# Designing a nanobody against an Acidovorax globin

The target is a globin from an unclassified Acidovorax, possibly a single domain of it: MPGGPVAAGLRGPAPAGLYQALGEQEGIARLMDDLVERAVKDPRIGPIFQESFKQTKPQALKDSLTAQICLLAGGPCEYDGVDMQSAHMNMKIDKSHFNALVELLQDAMDARRIPFTQQNRLLALLAPMHRDIITVR

The starting nanobody, numbered sequentially along its chain, is: EVQLQASGGGLVQAGGSLRLSCAASRSFLFPFGSGWYRQAPGKQRELVASISFNGRTKYPDSVKGRFAISRDNAENTVYLQMNSLKPEDTAVYYCNTRYFFGQSFWGQGTQVTVSS

Computed backbone of the complex, before any changes:
Amino acid sequence: MPGGPVAAGLRGPAPAGLYQALGEQEGIARLMDDLVERAVKDPRIGPIFQESFKQTKPQALKDSLTAQICLLAGGPCEYDGVDMQSAHMNMKIDKSHFNALVELLQDAMDARRIPFTQQNRLLALLAPMHRDIITVR
Amino acid sequence: EVQLQASGGGLVQAGGSLRLSCAASRSFLFPFGSGWYRQAPGKQRELVASISFNGRTKYPDSVKGRFAISRDNAENTVYLQMNSLKPEDTAVYYCNTRYFFGQSFWGQGTQVTVSS
């Protein structure tokens, strides 16, 4: 459903052109590869990713994140999270972890030469999730 | 934190119907995908219905045509309509919803018992 109706449960419609600016499905997949590679190496958040990967293949997380970003950006991807690995994944993210992930995502977007204005449009879609993502402070 | 409350289970005669509900404990729900799962004693938990971000639904053959998942975005609630119930549908039913960064939340189970 490219350019379709706003996603259920999200605030407002996806910004026009964001999916394309992120490089469409393939570009978003590469962005998520880069993000996860940065995250596993980062001392602030890496241990959480490494612990999660004891039970879940890294590619499953990357595919999930790719679909989620694609949907937020107004792309045509599908995601339902129904496989048992995805359904049982529960990364315990606190406020500092979320801030680190945003920083790493910005670094990944910079490395992939995504214009700053488009980076900010994506980050604005993620900002409301801050409260809902955090399980422990 | 987000809490999911599954309700609507109970005892029903074979051929009967039940409607399960899964509501967030907070008014805000951010579902990238939601599903209903069931677990009978001694068996593994299995998917019985899913609804995707875009509203696409999926069912295993064992319940297809009898179960229907739906979502009320205004109420942040996901439903499972179960029709033509069979004793084999007896199980604890769980709902699950997916959030960003590999997070998911499970509801507490609700017992469904189908008698002959």
């Amino acid at each position: 459903m490219p350019g379709g109706p706003v996603a259920a449960g999200l605030r407002g419609p996806a910004p026009a052109g964001l999916y394309q600016a992120l490089g469409e499905q393939e570009g978003i997949a590469r962005l998520m590869d880069d993000l996860v590679e940065r995250a596993v190496k980062d001392p602030r958040i890496g241990p959480i990713f490494q612990e999660s990967f004891k039970q879940t293949k890294p590619q499953a997380l990357k595919d999930s994140l790719t679909a989620q970003i694609c949907l937020l950006a107004g792309g045509p991807c599908e995601y339902d999270g129904v496989d048992m690995q995805s359904a049982h994944m529960n990364m315990k993210i606190d406020k500092s972890h979320f801030n680190a992930l945003v920083e790493l995502l910005q670094d990944a977007m910079d490395a992939r030469r995504i214009p700053f204005t488009q980076q900010n449009r994506l980050l604005a879609l993620l900002a409301p999730m801050h409260r809902d993502i955090i399980t422990v402070r | 934190e987000v809490q999911l409350q599954a309700s609507g289970g109970g005892l029903v005669q074979a051929g009967g119907s039940l409607r399960l509900s899964c509501a967030a404990s907070r008014s805000f729900l951010f579902p990238f995908g939601s599903g209903w799962y069931r677990q009978a004693p001694g068996k593994q938990r299995e998917l019985v219905a899913s609804i995707s971000f875009n509203g696409r639904t999926k069912y295993p053959d064992s319940v297809k045509g009898r179960f229907a998942i739906s979502r009320d975005n205004a109420e942040n609630t996901v439903y499972l309509q179960m029709n033509s119930l069979k004793p084999e549908d007896t199980a604890v039913y769980y709902c699950n919803t997916r959030y960003f960064f590999g997070q998911s939340f499970w509801g507490q189970g609700t017992q469904v018992t189908v008698s002959s």

All structures and binding outcomes here come from computation, and none from experiment.

## CDR3 and its neighbouring loops

What does S34N/Y99W, in CDR1 and CDR3, do to the starting design? Predicted affinity falls. Binder Ser34 only grazes target Asp80, while binder Tyr99 lies against target Asp132 and hydrogen-bonds through its backbone to target Gln68. Both replacements are larger, but without a reliable pose crowding is only a guess.

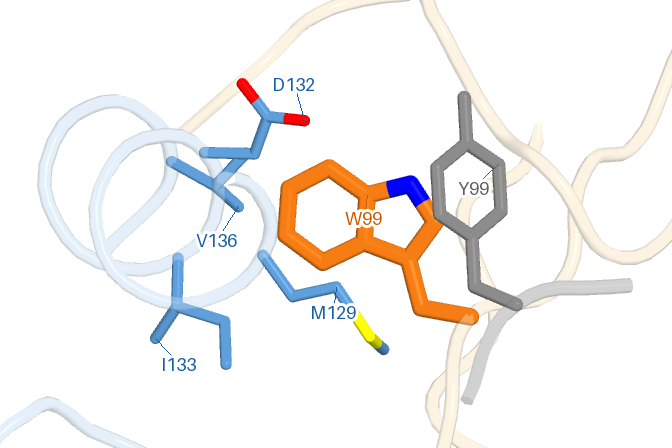
Y99W near target Met129, Asp132 and Ile133, with the old side chain gray, the new one orange and target residues blue. Here and below, any dashes link polar atoms that lie close in one sampled model; the discussion ignores those that don't recur across predictions.

How does R56Q/F100N, in CDR2 and CDR3, fare? It is predicted to be damaging and yields no dependable pose. Binder Arg56 forms a salt bridge with target Glu78, and binder Phe100 rests on the target's helical Leu65, Gln68, Ile69, Leu126 and Met129. Losing the charge or putting an amide in this mostly hydrophobic patch could each be responsible.

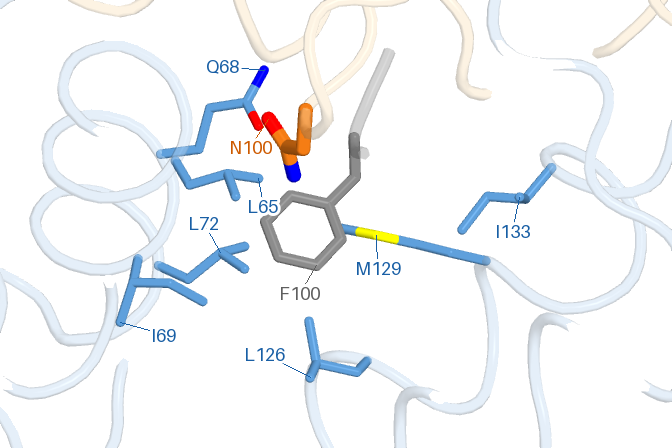
F100N, laid onto the baseline pose, among target Leu65, Ile69, Leu126 and Met129.

What happens with F32M in CDR1? It is predicted to be tolerated, with little change, and the baseline stays. Methionine keeps phenylalanine's packing on target Gln68, Leu72 and Tyr79 but loses Met129. A flexible hydrophobic chain apparently substitutes adequately for the ring.

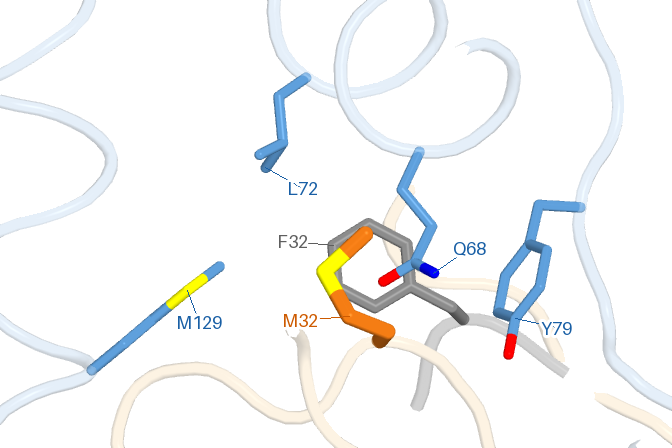
F32M beside target Gln68, Leu72, Tyr79 and Met129.

What comes of replacing two glycines with G33L/G102N? Predicted affinity rises sharply, and this design becomes the baseline. Both glycines hardly met the target. In a shifted pose, binder Leu33 packs against target Tyr79 and Asp80, while binder Asn102 touches target Leu61 and Met89 and hydrogen-bonds to Ser64 and Gln68. Filling unused space probably helps, though neither mutation can be credited alone.

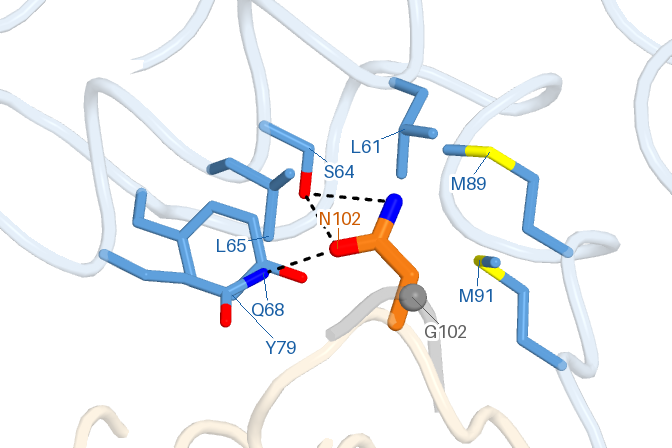
G102N near target Leu61, Ser64, Gln68 and Met89.

## The CDR3 face and CDR1

How does F101H in CDR3 compare? Predicted affinity drops steeply, and the pose becomes uncertain. Binder Phe101 sits among target Leu65, Ile93, Phe98 and Leu101. Histidine keeps a ring but brings polar nitrogens, which probably suit this hydrophobic pocket poorly.

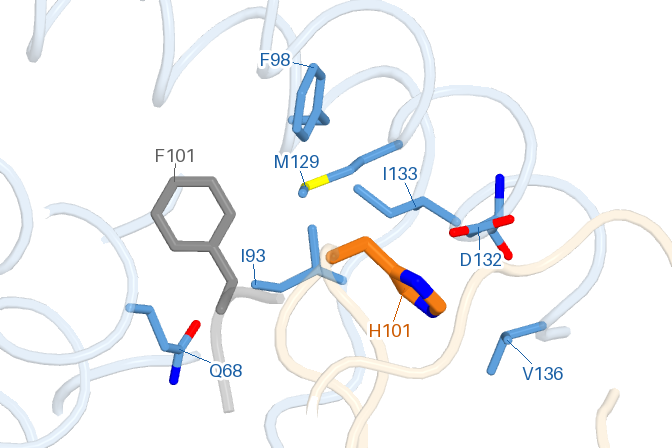
F101H, laid onto the baseline pose, near target Gln68, Ile93 and Phe98.

And S104L, further along CDR3? This mutation is predicted to be damaging. Binder Ser104 hydrogen-bonds to the backbone of target Ala87. Leucine packs on target Ala87 and Asn90 instead, and the pose moves. The added packing seemingly fails to repay the lost hydroxyl and the rearrangement.

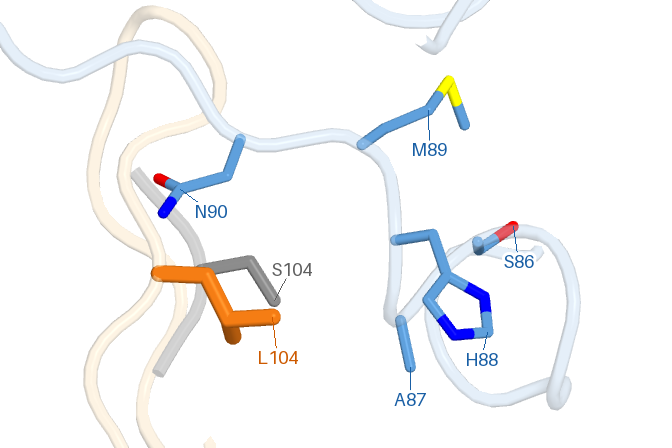
S104L beside target Ala87, Met89 and Asn90.

Where does L33T/Q103V leave the design? Predicted affinity falls a long way. Binder Thr33 hydrogen-bonds to the backbone of target Asp80 but gives up leucine's packing on Tyr79. Binder Val103 reaches target Ile133, which glutamine only brushed, while binder Tyr37 and Arg45 lose target Met84. The lost packing may outweigh the gains.

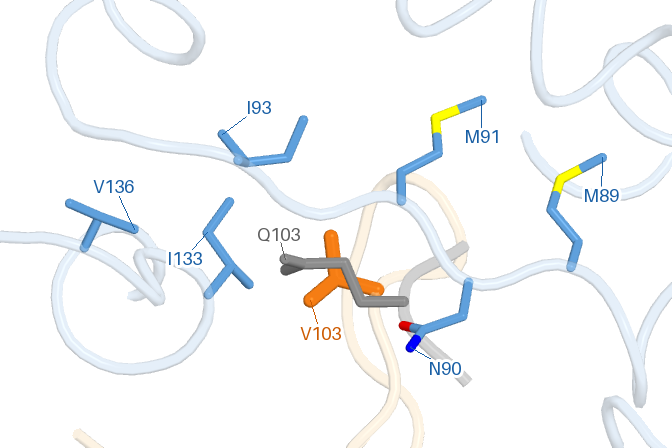
Q103V near target Asn90, Met91 and Ile133.

What about F30M/R98W, in CDR1 and CDR3? The pair is predicted to be severely damaging, with no trustworthy pose. Binder Phe30 touches target Leu10, and binder Arg98 lies along target Tyr79, Gly81 and Ala87, hydrogen-bonding to the Gly81 backbone. Rigid tryptophan may not fit there, but its effect cannot be separated from methionine's.

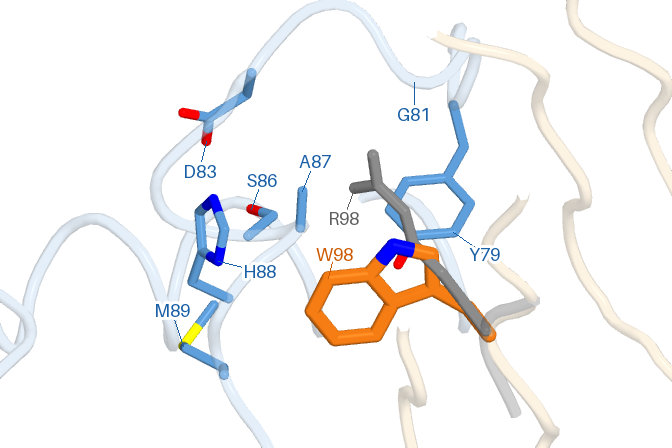
R98W, laid onto the baseline pose, near target Tyr79, Gly81 and Ala87.

What is the effect of L33Q/F105H? Predicted affinity falls heavily, and no convincing pose emerges. Binder Phe105 scarcely reaches target Asn90, whereas binder Leu33 packs on target Tyr79 and Asp80. With the threonine result, this suggests that position 33 prefers a nonpolar side chain, although both designs carry another mutation.

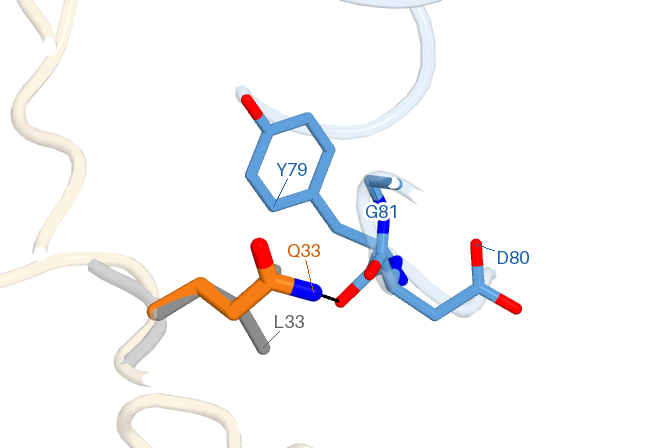
L33Q beside target Tyr79, Asp80 and Gly81.

## CDR2 and the loops alongside it

What does N54R do in CDR2? Predicted affinity rises, and the mutation joins the baseline. Binder Asn54 has no stable contact in the previous baseline. Arginine lies along target Leu71 and Pro76 and forms a salt bridge with Glu78. Its long chain and positive tip plausibly suit a hydrophobic surface next to an acid.

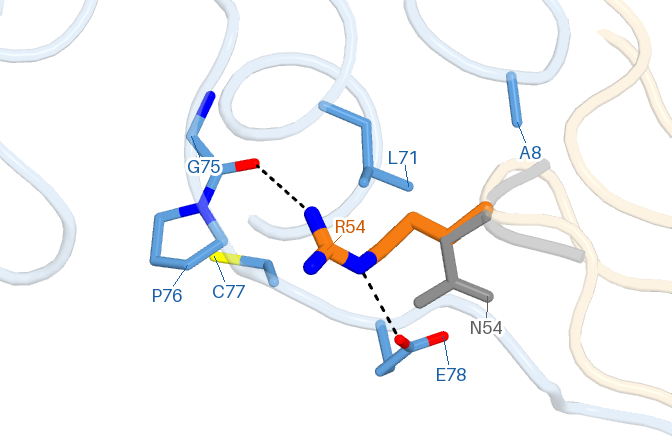
N54R near target Leu71, Pro76 and Glu78, with the old binder laid onto the new pose.

How does F30T/F101L turn out? It is predicted to be advantageous, and both mutations are carried forward. Binder position 30 trades target Gly9 for Leu72. Binder Leu101 keeps target Leu65 and Leu101, loses Phe49, Met91 and Ile93, and gains Ile133. Either mutation may drive the improvement, but set against histidine, leucine suggests that this pocket needs hydrophobicity more than a ring.

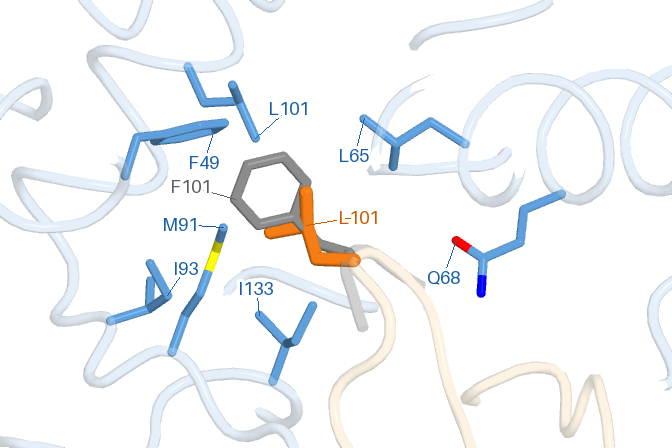
F101L among target Leu65, Leu101 and Ile133.

What follows from F53M/R54L in CDR2? Predicted affinity declines. Binder Met53 keeps target Ala8 and Leu71 but loses Gly9 and Leu10. Binder Leu54 still packs on target Leu71 and Pro76 but cannot form the Glu78 salt bridge. This fits a role for the charge, though the lost ring may also matter.

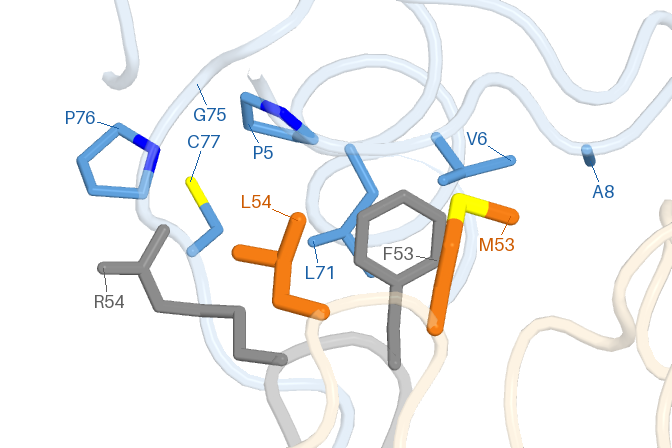
F53M/R54L near target Ala8, Leu71 and Pro76.

How does R54N/R98V perform? It is predicted to be highly damaging and leaves the pose unresolved. Restoring asparagine undoes binder Arg54's salt bridge to target Glu78, while valine lacks the side-chain hydrogen bond that binder Arg98 makes to the target's Gly81 backbone. Earlier designs held a pose with Asn54, so the combination may matter.

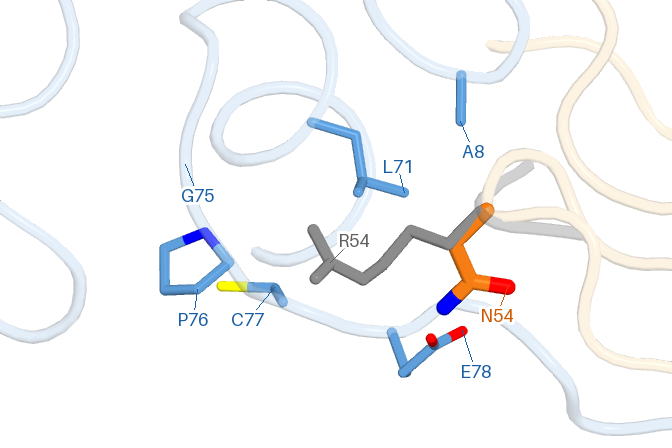
R54N, laid onto the baseline pose, near target Leu71, Pro76 and Glu78.

## CDR1 and the flanks of CDR3

What does L29F bring to CDR1? Predicted affinity falls. Binder Leu29 rests on target Met129 and Asp132, whereas phenylalanine meets target Phe98, Leu101, Leu126 and Ala127 in a shifted pose. Binder Ser52 also loses its hydrogen bond to target Glu78. The larger ring may find its new site at the expense of the existing fit.

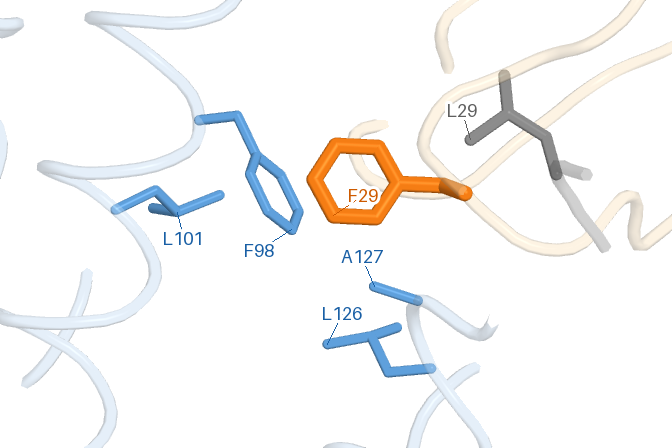
L29F near target Phe98, Leu101, Leu126 and Ala127, with the old binder laid onto the new pose.

What is the result of R98V/Q103I in CDR3? Predicted affinity rises, and this design becomes the baseline. Binder Val98 keeps target Tyr79 but loses Ser86 and the Gly81 hydrogen bond. Binder Ile103 keeps glutamine's packing on target Asn90, Met91 and Ile133, where a nonpolar chain may fit better despite losing a hydrogen bond. Neither mutation is isolated, but Val98 is evidently acceptable here, so its earlier result probably depended on the surrounding residues.

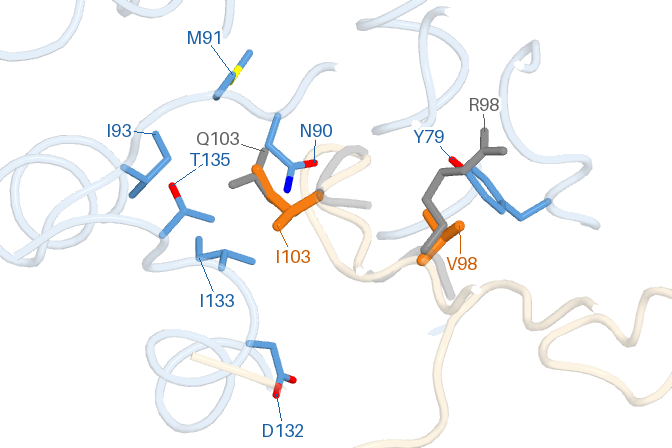
R98V/Q103I near target Tyr79, Asn90, Met91 and Ile133.

## What this globin wants from a binder

The best design carries F30T/G33L/N54R/R98V/F101L/G102N/Q103I and has a confidently modelled interface, with predicted affinity far above the start: EVQLQASGGGLVQAGGSLRLSCAASRSFLTPFLSGWYRQAPGKQRELVASISFRGRTKYPDSVKGRFAISRDNAENTVYLQMNSLKPEDTAVYYCNTVYFLNISFWGQGTQVTVSS

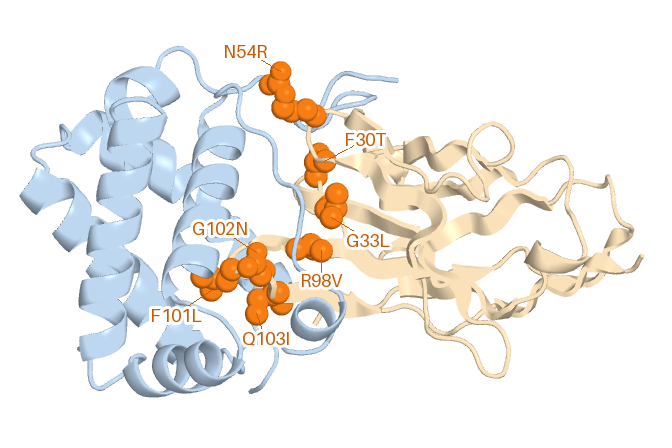
The final complex, with the target pale blue, the binder pale orange and side chains that differ from the start as orange spheres.

The predictions favor a hydrophobic centre. Binder Phe100 and Leu101 cover the target's helical patch around Leu65, and binder Ile103 meets target Met91 and Ile133. Binder Phe32, Leu33 and Val98 pack on target Tyr79, with methionine tolerated at position 32.

Around this centre, the predictions favor polar groups with partners. Binder Asn102 hydrogen-bonds to target Ser64, Gln68 and Tyr79, while binder Arg54, Arg56 and Lys58 pair with the target's acidic Glu78 and Asp80. Arg54 has the clearest support, since it was introduced alone.

Single mutations argue against histidine at binder position 101 and against enlarging Leu29 to phenylalanine or Ser104 to leucine. Paired mutations argue, less firmly, against polar side chains at binder positions 33 and 100, tryptophan at 98 or 99, and removing the positive charges that face target Glu78.